Substitutions in a nanobody against a Weissella confusa flavodoxin domain-containing protein

Target sequence: MSAVIIYDTKYGHTATYANWIADELHISKYRLDEIGALDLSTYDTIIFGGPIFNGRIKIANLINSELANLNACEIIFFSVGLHPIDRDYFSSICTQNFDYPAQQRVHFYQLQGAVNPENLNGGIG

Starting nanobody (both chains are numbered sequentially): QVQLVESGGGLVQPGRSLRLSCAASGYTISRSAMAWYRQAPGKQRELVASIYGNGNTDYADSVKGRFTISRDNGKNTVYLQMNSLKPEDTAVYYCNVVYRDYWGQGTQVTVSS

This is the structural model for those sequences.
Amino acid sequence: MSAVIIYDTKYGHTATYANWIADELHISKYRLDEIGALDLSTYDTIIFGGPIFNGRIKIANLINSELANLNACEIIFFSVGLHPIDRDYFSSICTQNFDYPAQQRVHFYQLQGAVNPENLNGGIG
Amino acid sequence: QVQLVESGGGLVQPGRSLRLSCAASGYTISRSAMAWYRQAPGKQRELVASIYGNGNTDYADSVKGRFTISRDNGKNTVYLQMNSLKPEDTAVYYCNVVYRDYWGQGTQVTVSS
Repeated sequence: MSAVIIYDTKYGHTATYANWIADELHISKYRLDEIGALDLSTYDTIIFGGPIFNGRIKIANLINSELANLNACEIIFFSVGLHPIDRDYFSSICTQNFDYPAQQRVHFYQLQGAVNPENLNGGIG
Repeated sequence: QVQLVESGGGLVQPGRSLRLSCAASGYTISRSAMAWYRQAPGKQRELVASIYGNGNTDYADSVKGRFTISRDNGKNTVYLQMNSLKPEDTAVYYCNVVYRDYWGQGTQVTVSS
């Protein structure tokens, strides 16, 4: 089964997870700004990753755009956060960023980042 | 195969209006983030207007109040209404699916007396 990772990253946390997943699954990964004309519909599964900043998920714009063109694909979204995982908070952010069709089809995951208690050398990144 | 076809450009006098169309095939744009760019001779391509899946829009400062981006989902088409045209609006206009390398050939807009 074919899969691909498309990710956006600001401080490297999302990229770290994207690299790890790509290595474990032996699949390609692309940054959001590298996808060009890549035909995503050829994959069985598309794994999108992106951070949350100020209540916004930048890569959600792409997911909302692509969904109508990916009817046969399984769609996964993950974010990496430094805050404790809070299901209500994450759900609220997803509702704000993803349109209704995406909310119904996408499998959403909040991943705990490199939460290293207070020794993350100046925080994110 | 994704195709974006821009149309509606032309030669007009300053102060006149044009409506550009971008018809998409092979790609459903109904909830897409779509953008118009323009490129004048010898200049870098610049973002003119964006429309997002939720209907929100954004504009370059140079066109605010004069240009309006819109979408017709039934026709799979994005529009740019350009009012009060100025000579500095002269450029080739391109539509684009945001974050994708899907571009048309562009449509020329020339504003000259």

Nothing here was measured: all structures and effects on binding are computed predictions.

What happens with Tyr27→Phe + Ser32→Phe in the binder's CDR1? Tyr27 hydrogen-bonds to target Glu66 and rests against Glu66 and Asn69; Ser32 touches target Ser65 and hydrogen-bonds to its backbone.

Result: The variant ranks worse than the start and has no reliable pose. Both hydroxyls disappear and position 32 grows much bulkier, either of which could be responsible.

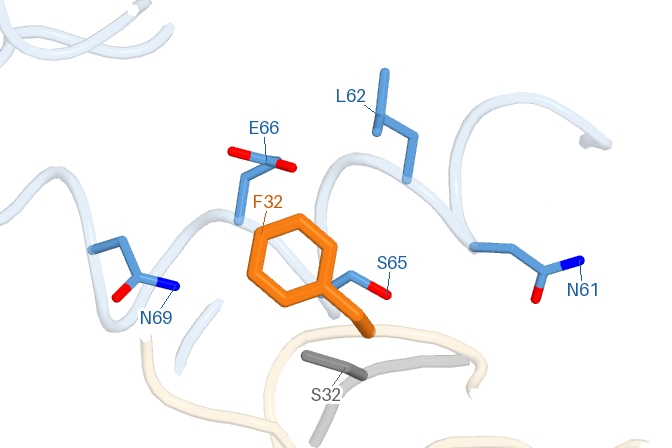
Ser32→Phe overlaid on the earlier pose near target Ser65 and Glu66, with the old side chain gray, the new one orange and target residues blue. Throughout, dashed lines are the polar contacts of just the one model drawn; the discussion ignores those that don't recur across predictions.

How does Tyr27→Asn + Arg100→Tyr fare? Binder Tyr27 meets target Glu66 and Asn69. Arg100, in CDR3, lies against target Ile35, hydrogen-bonds to the Gly36 and Leu38 backbone, and forms a salt bridge with Glu66.

Result: It comes out behind in the prediction, with uncertain placement. Altering both partners of target Glu66 may be the cost.

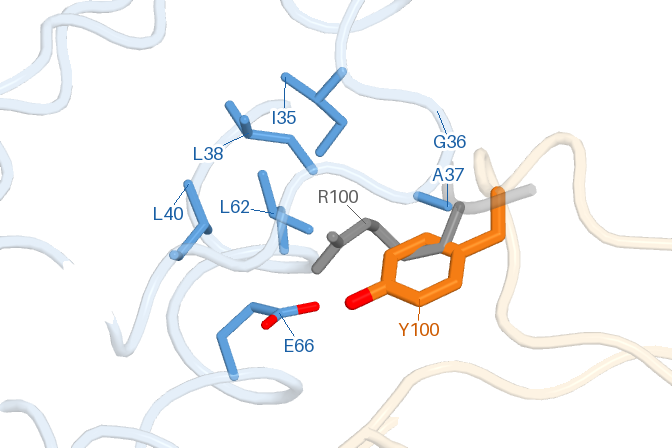
Arg100→Tyr overlaid on the earlier pose, with target Ile35, Gly36, Leu38 and Glu66.

What does Arg31→Thr do? This CDR1 arginine forms a salt bridge with Asp99 in a target loop.

Result: The variant ranks lower, and no dependable pose emerges. Short, neutral threonine cannot replace the salt bridge, which this design may rely on.

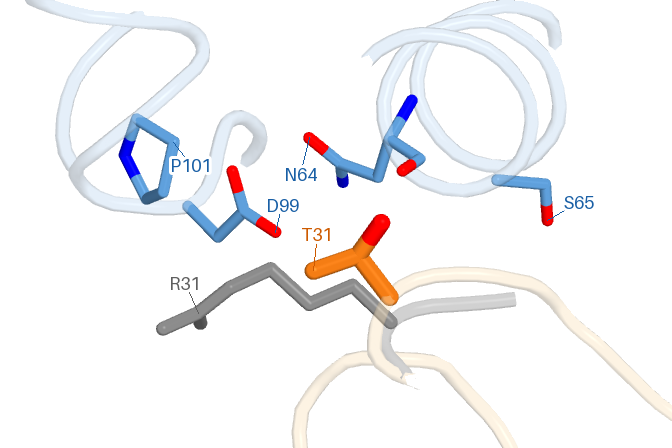
Arg31→Thr overlaid on the earlier pose, with target Asn64, Ser65 and Asp99.

What follows from Tyr27→Val? The binder's tyrosine lies along Glu66 and Asn69 of a target helix.

Result: Valine underperforms in silico and leaves the pose in doubt. It probably lacks the reach and the hydroxyl to engage this polar surface.

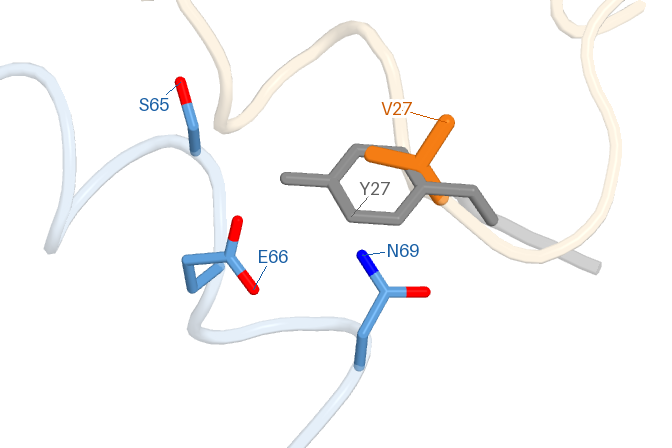
Tyr27→Val overlaid on the earlier pose, with target Ser65, Glu66 and Asn69.

How does Ser32→Ala + Val98→Glu compare? Binder Ser32 hydrogen-bonds to the target's Ser65 backbone, while Val98 in CDR3 only grazes target Leu62.

Result: The pair ranks better and becomes the working design. Ala32 still sits against target Ser65, Glu98 finds no lasting partner, and binder Arg100 now also packs against target Glu66. The serine's hydrogen bond appears dispensable, but neither substitution can be credited alone.

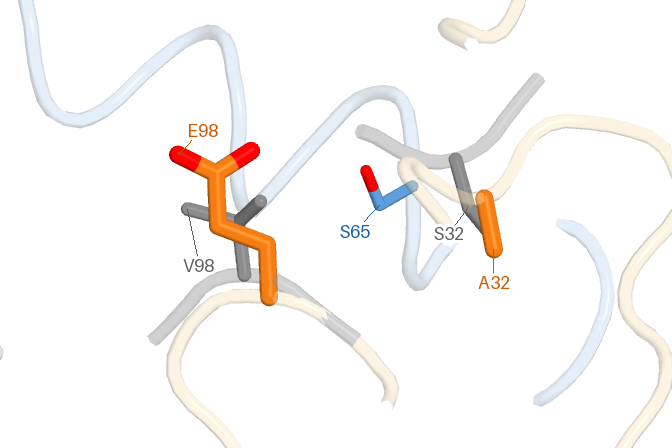
Ser32→Ala + Val98→Glu, with target Ser65.

What is the effect of Ala33→Val + Tyr99→Lys? The backbone of binder Ala33, in CDR1, hydrogen-bonds to target Ser65; Tyr99, in CDR3, leans on target Leu32 and Leu62.

Result: The combination is computed to be unfavorable, with no settled pose. A charge beside the leucines or crowding from branched valine could explain it.

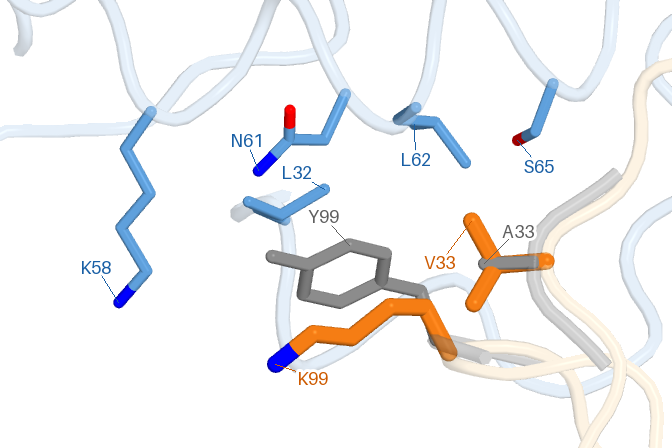
Ala33→Val + Tyr99→Lys, with target Leu32, Leu62 and Ser65.

Where does Tyr27→His rank? It replaces the binder ring that contacts target Glu66 and Asn69.

Result: It ranks lower than the working design, without a trustworthy pose. Histidine is aromatic and polar but shorter, suggesting that tyrosine's reach matters.

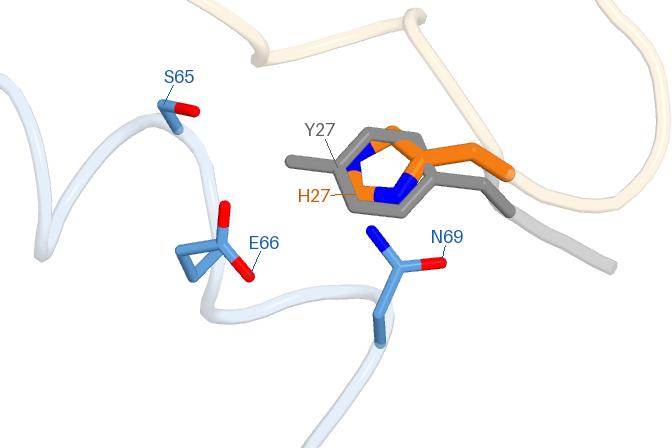
Tyr27→His, with target Ser65, Glu66 and Asn69.

What about Tyr99→Lys alone? The binder's ring lies against target Leu32 and Leu62.

Result: This variant also falls behind in the prediction, its placement unresolved. Lysine is sufficient for a loss, plausibly because a flexible, charged chain covers leucines poorly.

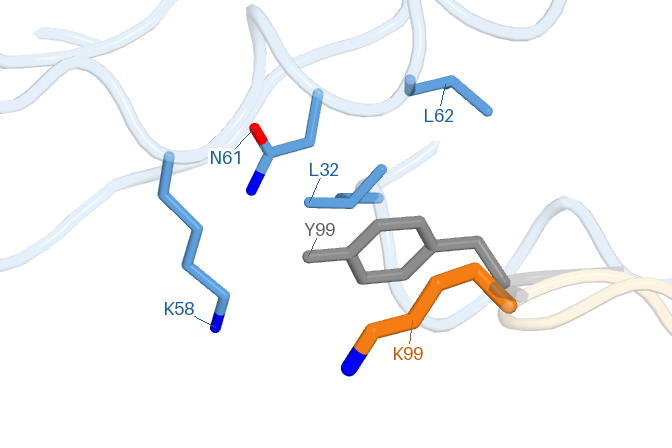
Tyr99→Lys, with target Leu32, Lys58 and Leu62.

How does Ala32→Gly + Asp101→Leu perform? Binder Ala32 touches target Ser65; Asp101, in CDR3, nestles against target Gly36 with a backbone-to-backbone hydrogen bond.

Result: It ranks far worse and yields no convincing pose. Glycine may loosen CDR1, or leucine may disturb the backbone pairing; the variant cannot separate these.

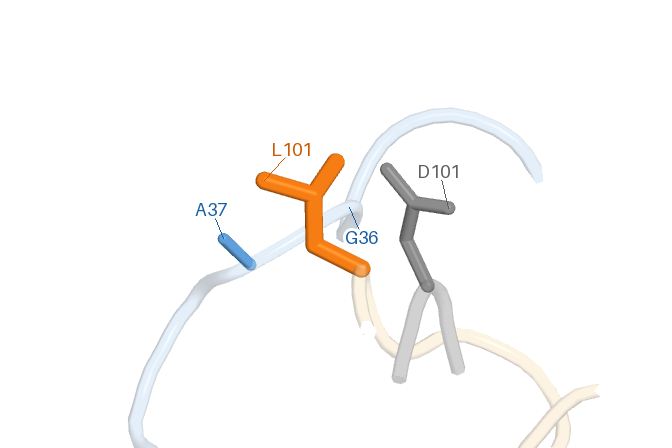
Asp101→Leu, with target Gly36 and Ala37.

What comes of Thr28→Ala + Ala33→Arg? In CDR1, Thr28 touches target Ala68, and the backbones of Thr28 and Ala33 hydrogen-bond to target Asn69 and Ser65, respectively.

Result: The ranking is about level, and the working design stays. Contact with Ala68 is lost, but both hydrogen bonds survive, probably because they need no particular side chain.

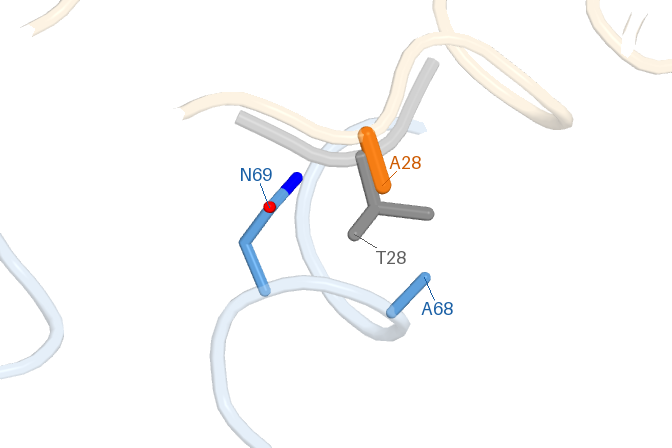
Thr28→Ala, with target Ala68 and Asn69.

What does Arg100→Asp do? The binder's arginine bridges target Glu66 and the backbone of Gly36 and Leu38, while packing against Ile35 and Glu66.

Result: Aspartate ranks far lower, with no credible pose. It likely faces repulsion from Glu66, and its side chain cannot donate hydrogen bonds to backbone carbonyls.

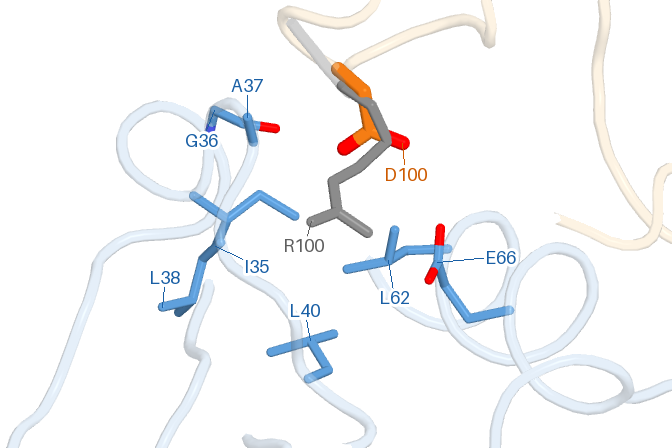
Arg100→Asp overlaid on the earlier pose, with target Ile35, Gly36, Leu38 and Glu66.

How does Ser30→Ala + Tyr102→Arg compare? Ser30 in CDR1 brushes target Ala68, and Tyr102 in CDR3 rests on target Ala37.

Result: The pair underperforms in silico and is not placed reliably. Arginine may suit the small nonpolar Ala37 less than a ring does, though the substitution at 30 could contribute.

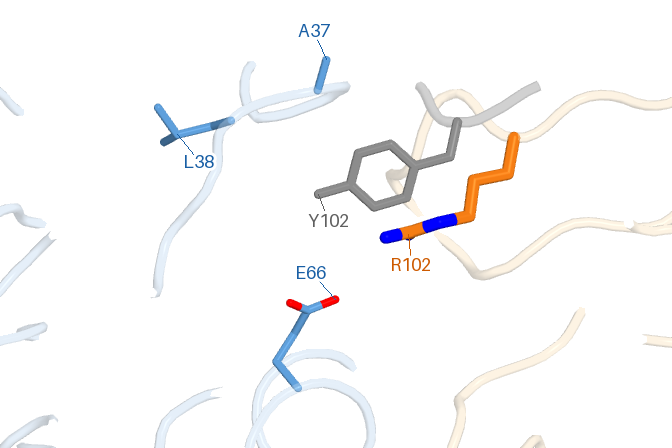
Tyr102→Arg, with target Ala37, Leu38 and Glu66.

What happens with Arg31→Met + Arg100→Lys? These binder arginines form salt bridges with target Asp99 and Glu66, respectively.

Result: The variant comes out far behind in the prediction, its pose uncertain. Methionine removes a charge, while lysine keeps one but lacks arginine's broad hydrogen-bonding group. Either may matter.

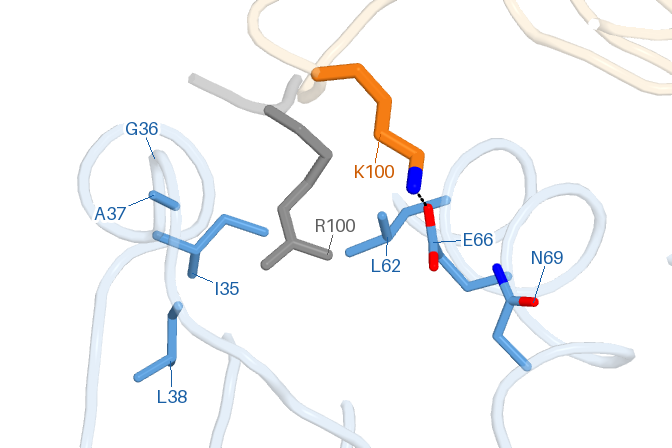
Arg100→Lys, with target Gly36, Leu38 and Glu66.

Where does Tyr52→Asp + Tyr102→Phe land? Tyr52 in CDR2 has no persistent target contact; binder Tyr102 lies on target Ala37.

Result: It outperforms the working design in silico and replaces it. The pose shifts, with Asp52 still lacking a steady partner and Phe102 just skimming target Glu66. Binder Tyr27 gives up its Glu66 hydrogen bond and Asn69 contact and settles against target Ser65. Binder Thr28 leaves target Ala68 and gains backbone hydrogen bonding with Ser65. These contacts do not clearly explain the gain or assign it to either substitution.

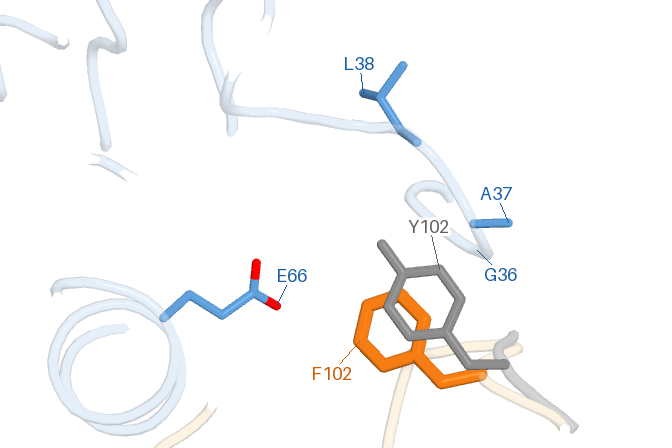
Tyr102→Phe, with target Ala37 and Glu66.

What follows from Tyr99→Phe + Arg100→Thr? Binder Tyr99 now touches target Leu32 and Asp33, hydrogen-bonds to Lys58, and pairs backbones with Gly36. Binder Arg100 holds target Glu66 and the backbone of Ile35, Gly36 and Leu38.

Result: The pair is computed to be strongly unfavorable, and no clear pose remains. Losing arginine's network is a likely cause, though the missing tyrosine hydroxyl may contribute.

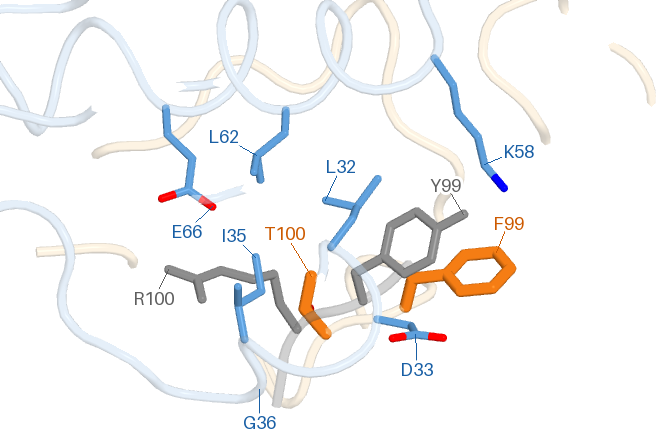
Tyr99→Phe + Arg100→Thr overlaid on the earlier pose, with target Leu32, Gly36, Lys58 and Glu66.

How does Arg31→Thr fare in the current working design? Here binder Arg31 forms a salt bridge with target Asp99, lies against Asn97, and hydrogen-bonds to the Gln96 and Asn97 backbone.

Result: It ranks far better and is carried forward. The pose shifts again: Thr31 hydrogen-bonds to the backbone of target Asn64, Ser65 and Ala68 and packs against Ala68. Binder Tyr27 and Thr28 trade their Ser65 contacts for their original ones. A short hydroxyl side chain seems to seat CDR1 closely on the helix. The same substitution ranked lower in the starting design, so its benefit apparently depends on one or more of the intervening changes.

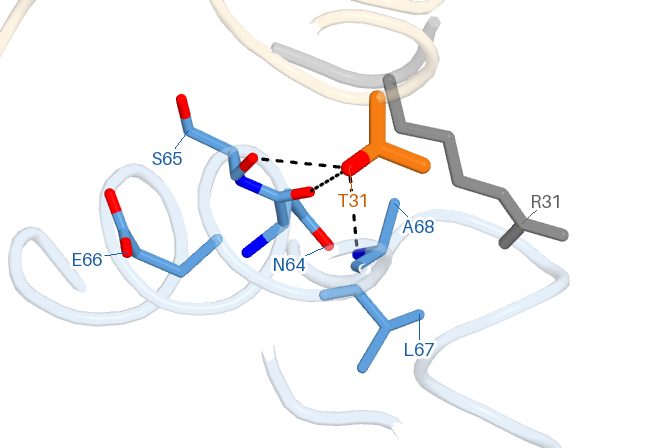
Arg31→Thr, with the old binder overlaid on the new pose near target Asn64, Ser65 and Ala68.

The best design carries Arg31→Thr + Ser32→Ala + Tyr52→Asp + Val98→Glu + Tyr102→Phe. It ranks far better than the start, and its interface is predicted with confidence.

Final sequence: QVQLVESGGGLVQPGRSLRLSCAASGYTISTAAMAWYRQAPGKQRELVASIDGNGNTDYADSVKGRFTISRDNGKNTVYLQMNSLKPEDTAVYYCNVEYRDFWGQGTQVTVSS

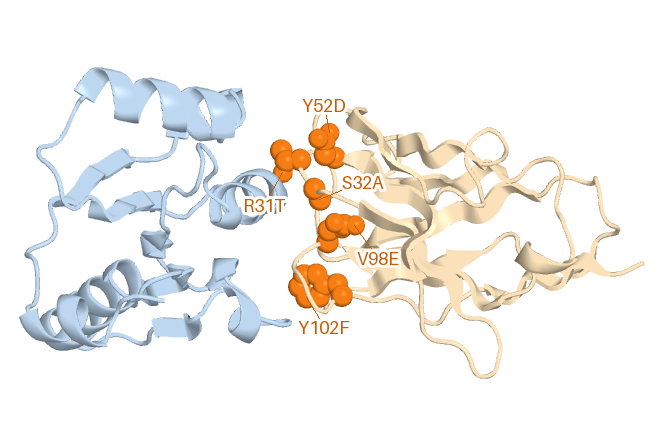
The final complex, with the target pale blue, the binder pale orange and side chains that differ from the start as orange spheres.

The predictions favor a binder that grips the target's helical stretch from Asn61 to Asn69 and the neighboring Gly36–Leu38 loop. In CDR3, they favor Arg100 linking target Glu66 to the loop backbone, and Tyr99, which finally covers target Asn61, Leu62 and Ser65. Binder Asp101 pairs backbones with target Gly36, and Phe102 rests on target Ala37.

In CDR1, they favor Tyr27 against target Glu66 and Asn69, a small residue at 32 and, given the other retained substitutions, threonine at 31. Target Asp99 then hydrogen-bonds to binder Asn54 in CDR2. Binder positions 28 and 33 bond through their backbones and appear more tolerant.

The clearest things to avoid in the binder are aspartate at 100, lysine at 99, and valine or histidine at 27. Every variant lacking Arg100 or Tyr27 ranks lower, although many carry a second substitution.